# Substitutions in an antibody against emfourin

A phenylalanine in a glycine-rich loop is the landmark of this site on emfourin, a protealysin inhibitor from an unclassified Frankia. The binder is an antibody Fv. All structures and binding outcomes here are predicted, not measured.

Target sequence: MRVELERSGGFAGLTLRAVLDTDQLPPDQARKTEAALNTIRWDDQPPSPKGADYYQYQLTVTDPTGRQRSTTLYEPQIPTTLRPLLHQLVARGQLSS

Starting antibody: VH: QVQLVQSGAEVKKPGSSVKVSCKASGGFFSKEPISWVRQAPGQGLEWMGWIVAAIGKTNYAQKFQGRVIITADESSNTAYMELNSLKSEDTAVYYCAKERDPFADDDPFLSNVGFDIWGQGTMVTVSS VL: DIVLTQTPLSLPVSLGDQASISCRSSQSLLTSFGDSNLHWYLQKPGQSPKLLIYKASNRFSGVPDRFSGSGSGTDFTLKISRVEAEDLGVYFCSQAIHGHPATFGAGTKLELK

Predicted structure:
């Protein structure tokens, strides 16, 4: 599966984008990534807050059939189980102006 | 945890320039803003600007626009602040500072906590 | 720019006193999550500022529980329930919200009578 991150907001207001293809990971890491993504309530979107003071994390997952699921998580709303995945995505991500 | 270590004190004449360095160790330098903040003797704190080292993007306080140049060298994990056309009122301690990286510890996500990581400060004295 | 106004600018105390410092913001610092982006620092002589309180009321790691912060939006207070010698120095409020330059209050010097 293809995992895409867009992070925005914060003091500097920059956009960070990352892409991770789980087929390119070691099998153990791929399983951990997929397990973390399965903890997301994809159809339960919280209300959109106003402003950009917190980081906003938009995740989009594309399965092998091409179906996509998206969620937007604001920093106070991030489950602990997603922290390692978000850390990995941010570490490999690229900033844009 | 990131630590910020700055270059040593400097004595400068009016009209000259100073370039202060800020080296980060023990964590990510590149994707979060590093700010420069100064403090004149007996005075408050004054934010000068930030840089995001990974892309070289800067934002300067209006007061310093045109006189300050903030740069970074990602390979050496070092940010620089250059202040030009120095005057006696530029005599101050210059700090680099940043927020903690949100993933640096096992603690809960914490961004927007202000500056919790500060360099030791660099005294710049401008005298004739 | 967001102006932060601290009062008092000088606060003489005896050890063991309570102390109270006010910070007023020219704009609301309230977020859509109901917290406020106002922080407090202590700067001791010859040292870098140290974060004490973040988001109005949260003590930073290692900060003694005699320090407390309160307030929301535009009006904020830092309290010290029993001043110790190590608490002497200059206290600053600060904000660094998205889209604005970071700003600091002018400081409150906590000093012995």
């Amino acid at each position: 599966m293809r995992v895409e991150l867009e992070r925005s907001g914060g003091f500097a207001g920059l956009t960070l984008r990352a892409v991770l293809d789980t087929d390119q990971l070691p099998p153990d890491q791929a399983r951990k990534t997929e397990a973390a993504l399965n903890t997301i309530r994809w159809d339960d979107q919280p209300p959109s807050p106003k402003g950009a003071d917190y980081y906003q994390y938009q995740l989009t997952v594309t399965d092998p059939t091409g179906r996509q699921r998206s969620t937007t998580l604001y920093e106070p709303q991030i489950p602990t189980t997603l922290r390692p995945l978000l850390h990995q995505l941010v570490a490999r991500g690229q900033l844009s102006s | 945890q990131v630590q910020l270590v700055q270059s040593g004190a400097e004595v400068k004449k009016p009209g000259s320039s100073v370039k202060v360095s800020c080296k980060a160790s023990g964590g990510f330098f590149s994707k979060e803003p590093i700010s420069w903040v100064r403090q004149a003797p007996g005075q408050g704190l004054e934010w000068m600007g930030w840089i995001v080292a990974a892309i070289g993007k800067t934002n300067y306080a209006q007061k310093f626009q045109g006189r300050v140049i903030i740069t970074a060298d990602e390979s050496s994990n070092t940010a620089y602040m250059e202040l030009n056309s120095l005057k006696s009122e530029d005599t101050a301690v210059y700090y680099c500072a940043k927020e903690r990286d949100p993933f640096a510890d096992d603690d809960p996500f914490l961004s927007n906590v202000g500056f919790d990581i500060w360099g030791q400060g660099t005294m710049v004295t401008v005298s004739s | 720019d967001i102006v932060l106004t601290q009062t008092p600018l000088s606060l003489p105390v005896s050890l063991g006193d309570q102390a109270s410092i006010s910070c007023r913001s020219s704009q609301s610092l309230l977020t859509s999550f109901g917290d406020s982006n106002l922080h407090w620092y202590l700067q001791k002589p010859g040292q870098s500022p140290k974060l004490l309180i973040y988001k109005a009321s949260n003590r930073f790691s290692g900060v003694p529980d005699r320090f407390s912060g309160s307030g929301s939006g535009t009006d904020f207070t830092l309290k010290i329930s029993r001043v110790e010698a190590e608490d002497l120095g200059v206290y600053f409020c600060s904000q660094a919200i998205h889209g604005h330059p970071a700003t600091f209050g002018a400081g409150t010097k906590l000093e012995l009578k």

Numbering is sequential along each chain. Antibody residues are labelled heavy or light, and all others belong to the target. Initially, the landmark Phe11 lies against both antibody chains, light CDR1 gathers around Tyr54, and heavy CDR3 reaches a helical patch around Arg83. Each mutant is compared with the parent sequence, the best design so far.

## Heavy p.Leu110Asn

With p.Leu110Asn in heavy CDR3, the predicted hold on the target is neither tighter nor looser. Leucine and the polar asparagine both merely graze Glu75, so little is at stake. The parent sequence stays.

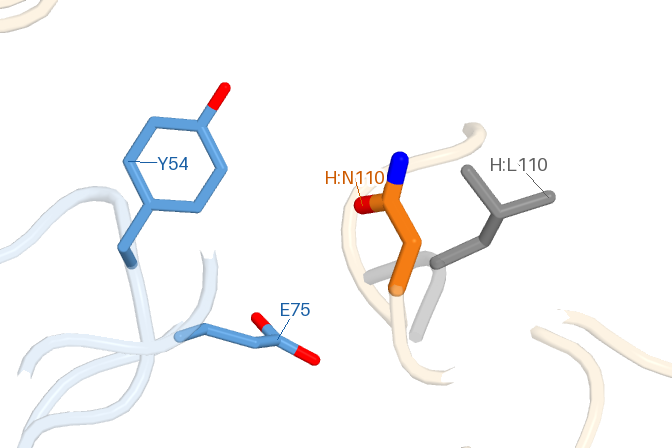
Heavy p.Leu110Asn near Tyr54 and Glu75, with the old side chain gray, the new one orange and target residues blue. Here and below, any dashes link polar atoms that lie close in one sampled model; the text counts only contacts that most of the models share.

## Light p.Ser32Ile + p.Ala96Gly

If light p.Ser32Ile + p.Ala96Gly were made, binding would probably be severely compromised. In CDR1, light Ser32 rests on Pro49 and hydrogen-bonds to the Lys50 backbone; in CDR3, light Ala96 touches Phe11. Isoleucine has no hydroxyl and glycine no methyl, so either could be costly, but the mutant cannot be placed reliably on the target. The pair is dropped.

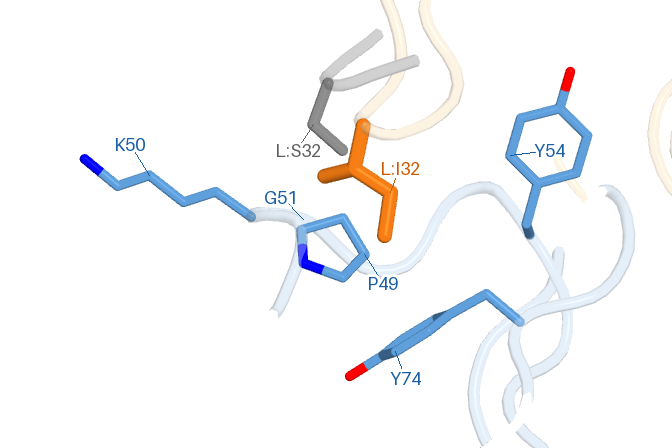
Light p.Ser32Ile, overlaid on the parent's pose, near Pro49, Lys50 and Tyr54.

## Heavy p.Phe28Leu

In the model, heavy p.Phe28Leu leaves the complex about as stable as before. This CDR1 ring only brushes His87 and Ala91, and the smaller leucine makes no consistent contact. The position appears peripheral, and phenylalanine stays.

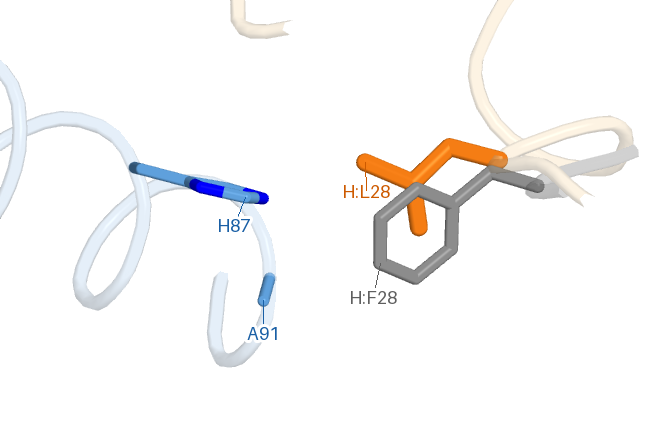
Heavy p.Phe28Leu beside His87 and Ala91.

## Light p.Phe33Lys

Light p.Phe33Lys neither tightens nor loosens the predicted grip appreciably. The CDR1 phenylalanine lies against Pro49, Tyr54, Tyr74, Pro76 and Gln77, whereas lysine keeps only Tyr54. Light His98 also leaves Ala52. The contacts do not explain why such losses cost so little. The parent sequence is kept.

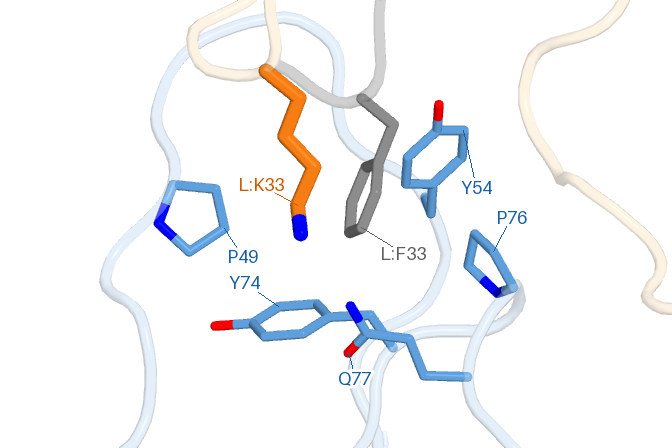
Light p.Phe33Lys among Pro49, Tyr54, Tyr74, Pro76 and Gln77.

## Heavy p.Ser35Glu + p.Phe109Tyr

Making heavy p.Ser35Glu + p.Phe109Tyr would probably leave binding much as it is. In CDR1, glutamate packs against Phe11, which serine scarcely reached. In CDR3, heavy Phe109 nestles among Glu75, Ile78, Arg83 and Leu86, but tyrosine only skims Arg83, perhaps because its hydroxyl fits poorly.

Heavy Glu32 also loses its hydrogen bond to Tyr55, heavy Pro33 leaves Ala12, and heavy Trp47 leaves Phe11. Gains and losses may cancel, and neither substitution is kept.

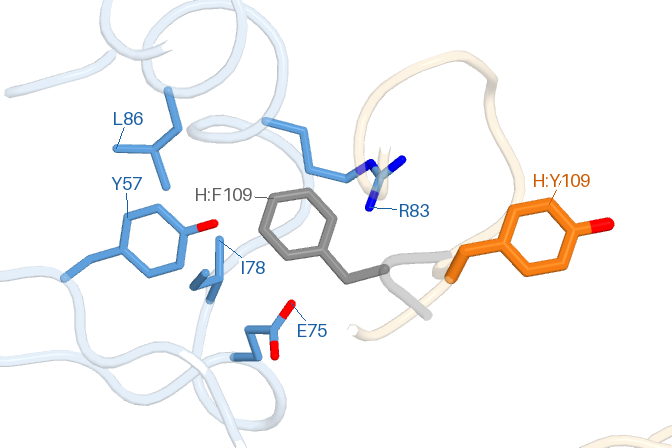
Heavy p.Phe109Tyr near Glu75, Ile78, Arg83 and Leu86.

## Light p.Phe33Asp

Light p.Phe33Asp leaves the modelled stability of the complex essentially unchanged. Like lysine, aspartate retains only Tyr54, and light His98 loses Ala52. Heavy Asn112 gains packing with Gly10 and a hydrogen bond to the Phe11 backbone. Since either charge is tolerated, the ring seems dispensable despite its broad contact, though it remains in the parent sequence.

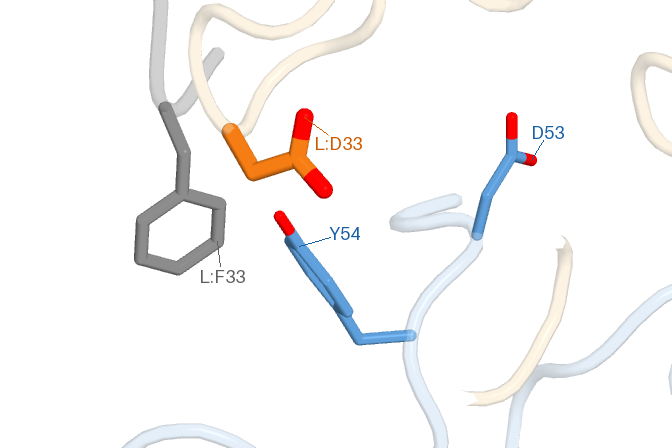
Light p.Phe33Asp near Asp53 and Tyr54, with the parent overlaid on the mutant's pose.

## Light p.His98Leu

After light p.His98Leu, the computed hold is about as tight as before. This CDR3 histidine hydrogen-bonds to the Gly10 backbone, touches Ala52 and bonds through its own backbone to Asp53. Leucine only grazes Gly10 through Gly13 and Ala52. Heavy Phe115 loses Phe11, while heavy Leu110 settles against Glu75, possibly compensating in part. Histidine stays.

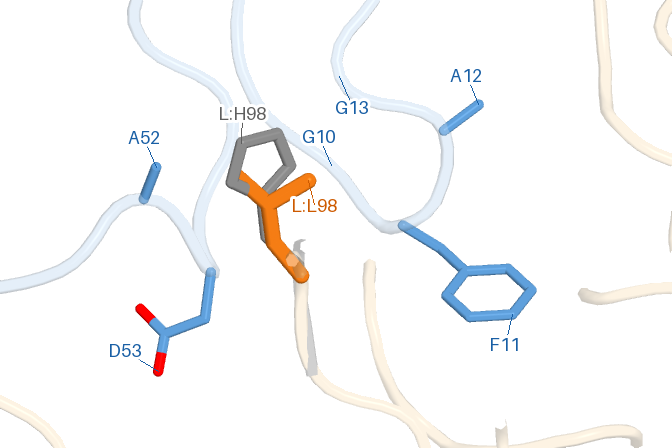
Light p.His98Leu near Gly10, Phe11, Ala52 and Asp53.

## Heavy p.Phe103Tyr

If heavy p.Phe103Tyr were introduced, binding would probably be little affected. The CDR3 phenylalanine meets Tyr57, Leu86, His87 and Val90. Tyrosine keeps His87 and Val90, and light His98 picks up Gly13. The added hydroxyl finds no hydrogen-bond partner on the target, and the substitution is set aside.

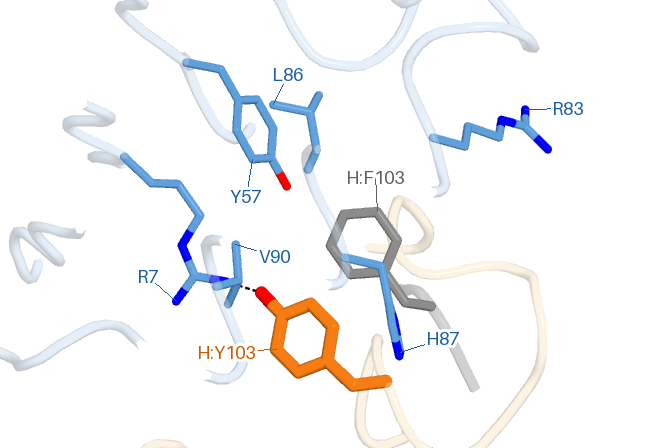
Heavy p.Phe103Tyr near Tyr57, Leu86, His87 and Val90.

## Light p.Ile97Pro

Light p.Ile97Pro is predicted to leave the complex about equally stable. Isoleucine, in CDR3, lightly touches Phe11 and Asp53, while proline has no lasting contact. Heavy Lys57 gains a hydrogen bond to the Ala12 backbone, but heavy Pro33 loses Ala12, and heavy Trp47 and Phe115 lose Phe11. Proline's rigid backbone may shift the neighbouring packing. It is not kept.

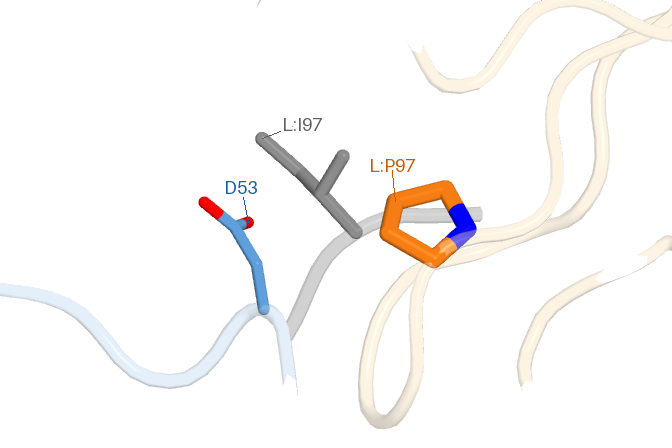
Light p.Ile97Pro beside Asp53.

## Heavy p.Ile55Thr + light p.His100Leu

Heavy p.Ile55Thr + light p.His100Leu loosens the predicted hold. Heavy Ile55, in CDR2, makes hydrophobic contact with Leu14 and Leu95, whereas light His100, in CDR3, hardly reaches Phe11. The smaller, polar threonine may suit those leucines poorly, but the mutant has no dependable pose and neither substitution is tested alone. Both are dropped.

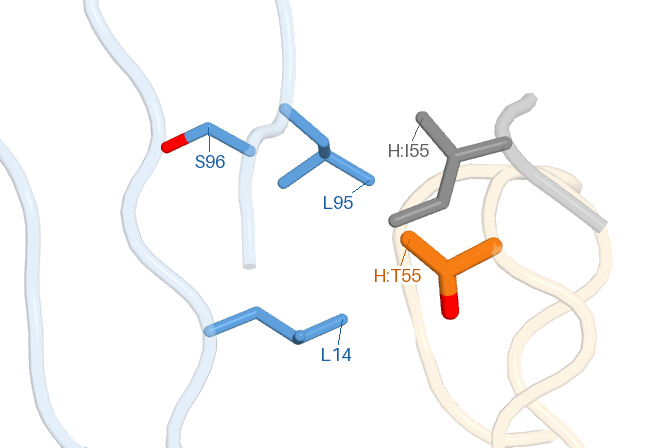
Heavy p.Ile55Thr near Leu14, Leu95 and Ser96.

## Light p.Ile97Leu

With light p.Ile97Leu, binding would probably be much the same. Leucine packs against Asp53, which isoleucine only brushed, and light His98 does so too. Extra nonpolar contact with a charged residue may be worth little. The parent sequence stands.

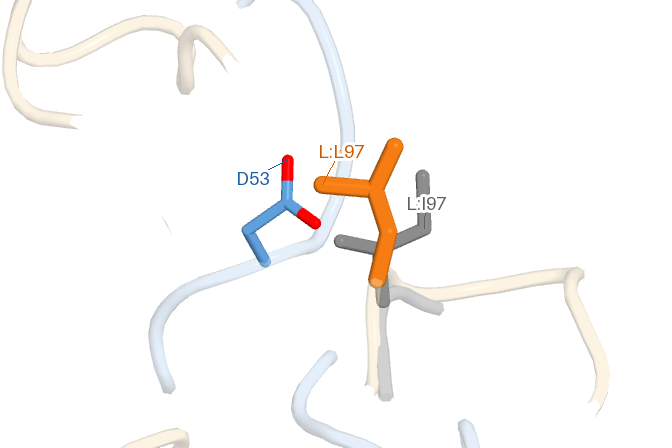
Light p.Ile97Leu beside Asp53.

## Heavy p.Pro108Gln + p.Ser111Tyr

Heavy p.Pro108Gln + p.Ser111Tyr is predicted to stabilize the complex. Both lie in CDR3. At heavy 108, proline and glutamine alike just graze Arg83. Heavy Ser111 touches Tyr55 and hydrogen-bonds to Glu75; tyrosine instead spreads its ring across Tyr54, Glu75 and Pro76.

Heavy Lys31 loses its bond to the Val90 backbone, heavy Phe103 leaves Tyr57, and light Lys55 leaves Tyr54. The broader aromatic packing may outweigh these losses, but removing proline could also help by freeing the loop. Both substitutions enter the parent sequence.

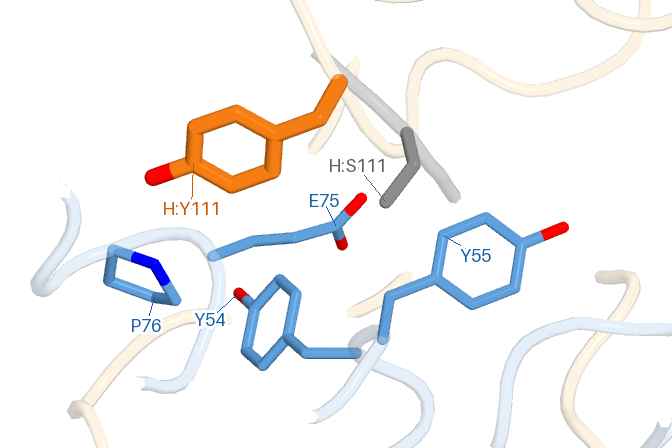
Heavy p.Ser111Tyr among Tyr54, Tyr55, Glu75 and Pro76.

## Light p.Ala96Met

Light p.Ala96Met tightens the modelled grip. Alanine already touches Phe11, but methionine's long, flexible, nonpolar side chain can probably cover the ring more fully. Light Ala102 now meets Phe11 as well, and light His98 gains packing with Ala52. Methionine is carried forward.

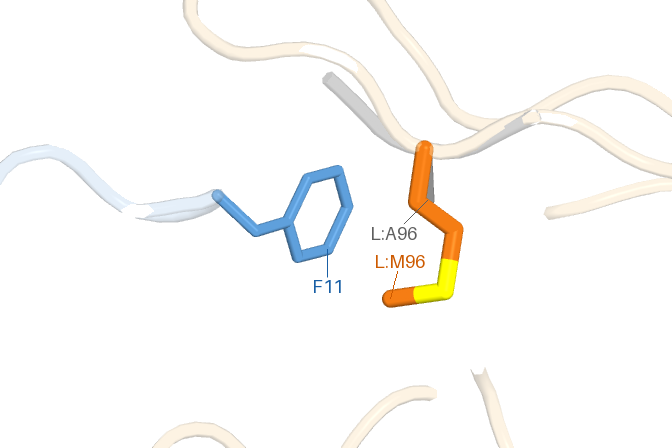
Light p.Ala96Met against Phe11.

## Heavy p.Ile55Met + p.Phe109Met

If heavy p.Ile55Met + p.Phe109Met were made, binding would probably be greatly weakened. Heavy Ile55 now rests on Leu95, and methionine extends to Leu14, Ser96 and Ser97 too. At heavy 109, methionine keeps Ile78 and Arg83 but trades Glu75 for Tyr57. Light Ala102 loses Phe11.

Flexible chains may fit less snugly than a branched residue and a rigid ring, though the contacts do not account for so large a drop or show which substitution causes it. Neither is kept.

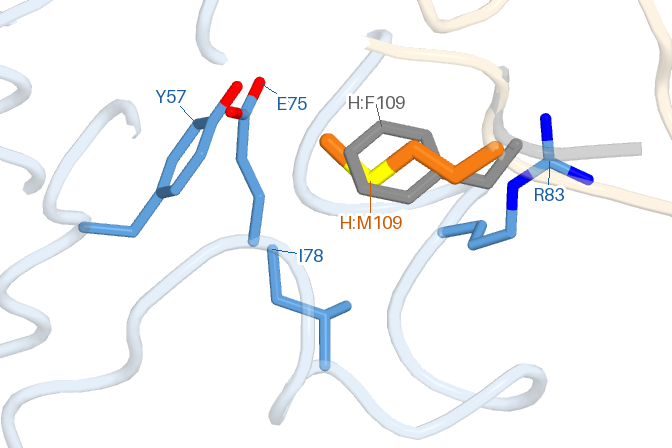
Heavy p.Phe109Met near Tyr57, Glu75, Ile78 and Arg83.

## Heavy p.Tyr111Glu

Heavy p.Tyr111Glu strongly destabilizes the modelled complex. Glutamate gives up the ring's packing on Tyr54 and Pro76, touches Tyr55, and brings its negative charge close to Glu75. Light Lys55 regains Tyr54, while light Asp35 stops packing against it. Repulsion and lost aromatic surface are the likely causes, and tyrosine stays.

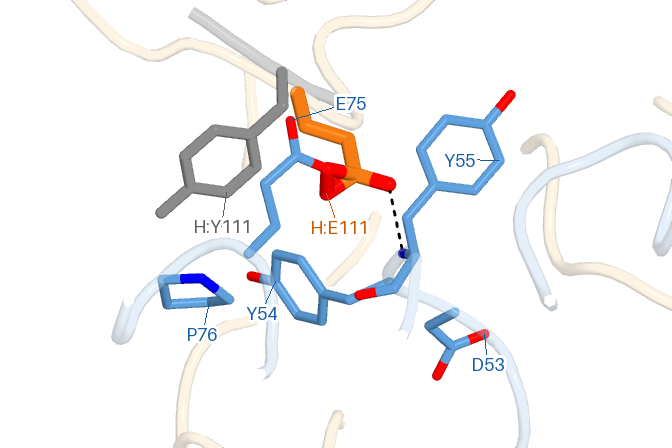
Heavy p.Tyr111Glu near Tyr54, Tyr55, Glu75 and Pro76.

## Light p.Asp35Glu

With light p.Asp35Glu, the predicted hold is tighter. Both acids at this CDR1 position pack against Tyr54 and hydrogen-bond to it. Light Thr31 now bonds to Tyr54 too, and heavy Phe103 regains Tyr57. Heavy Asn112 exchanges packing on Tyr54 for a hydrogen bond to the Asp53 backbone. Glutamate's extra methylene may let this network settle more comfortably. It joins the parent sequence.

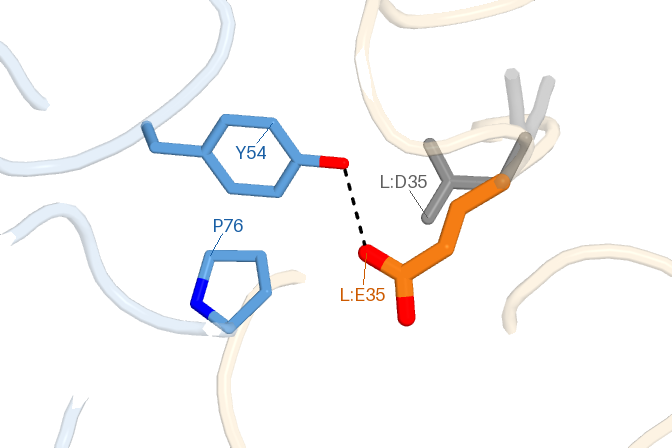
Light p.Asp35Glu near Tyr54 and Pro76.

## Light p.Ile97Val

Light p.Ile97Val would probably leave binding largely untouched. Valine, like isoleucine, only skims Phe11, while heavy Ile55 gains Ser97. Together with proline and leucine, this suggests a permissive position at the rim. Isoleucine is retained.

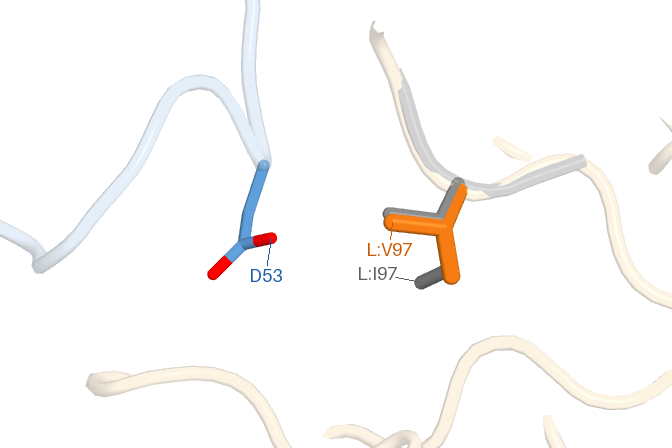
Light p.Ile97Val beside Asp53.

## The resulting antibody

The best design carries heavy p.Pro108Gln + p.Ser111Tyr and light p.Asp35Glu + p.Ala96Met. It is predicted to bind far better than the starting antibody, with a confidently modelled interface.

Final antibody: VH: QVQLVQSGAEVKKPGSSVKVSCKASGGFFSKEPISWVRQAPGQGLEWMGWIVAAIGKTNYAQKFQGRVIITADESSNTAYMELNSLKSEDTAVYYCAKERDPFADDDQFLYNVGFDIWGQGTMVTVSS VL: DIVLTQTPLSLPVSLGDQASISCRSSQSLLTSFGESNLHWYLQKPGQSPKLLIYKASNRFSGVPDRFSGSGSGTDFTLKISRVEAEDLGVYFCSQMIHGHPATFGAGTKLELK

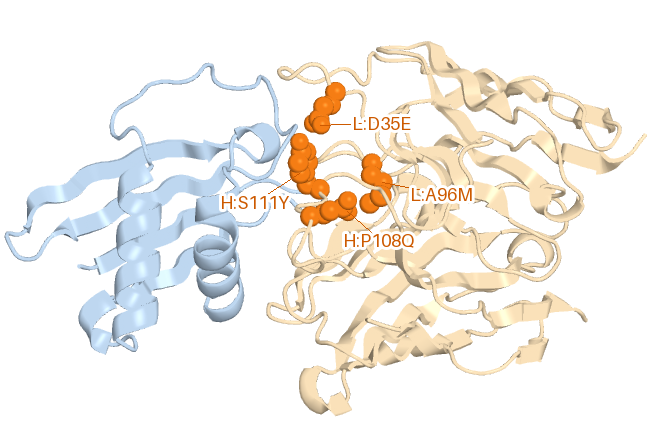
The final complex, with the target pale blue, the antibody pale orange and side chains that differ from the start as orange spheres.

## What the predictions favor

Around Phe11, the predictions favor nonpolar enclosure by heavy Trp47 and Trp50, light Ala102 and a methionine at light 96. Around Tyr54, they favor hydrogen-bonding partners, light Glu35 and Thr31, and a tyrosine at heavy 111 that also spans Glu75 and Pro76, in the company of heavy Gln108. An acid at heavy 111 is best avoided.

Heavy Phe103 and Phe109 cover the helical patch around Arg83, heavy Ile55 covers Leu14 and Leu95, and light Ser32 bonds to the Lys50 backbone. Keeping heavy Ile55 and Phe109 and light Ser32 is the cautious choice, although the evidence against replacing them comes only from paired substitutions, and one pair tolerates tyrosine at heavy 109. Heavy 28 and 110 and light 33, 97 and 98 accept the replacements tried without predicted gain, so even extensive contact does not always make a side chain essential.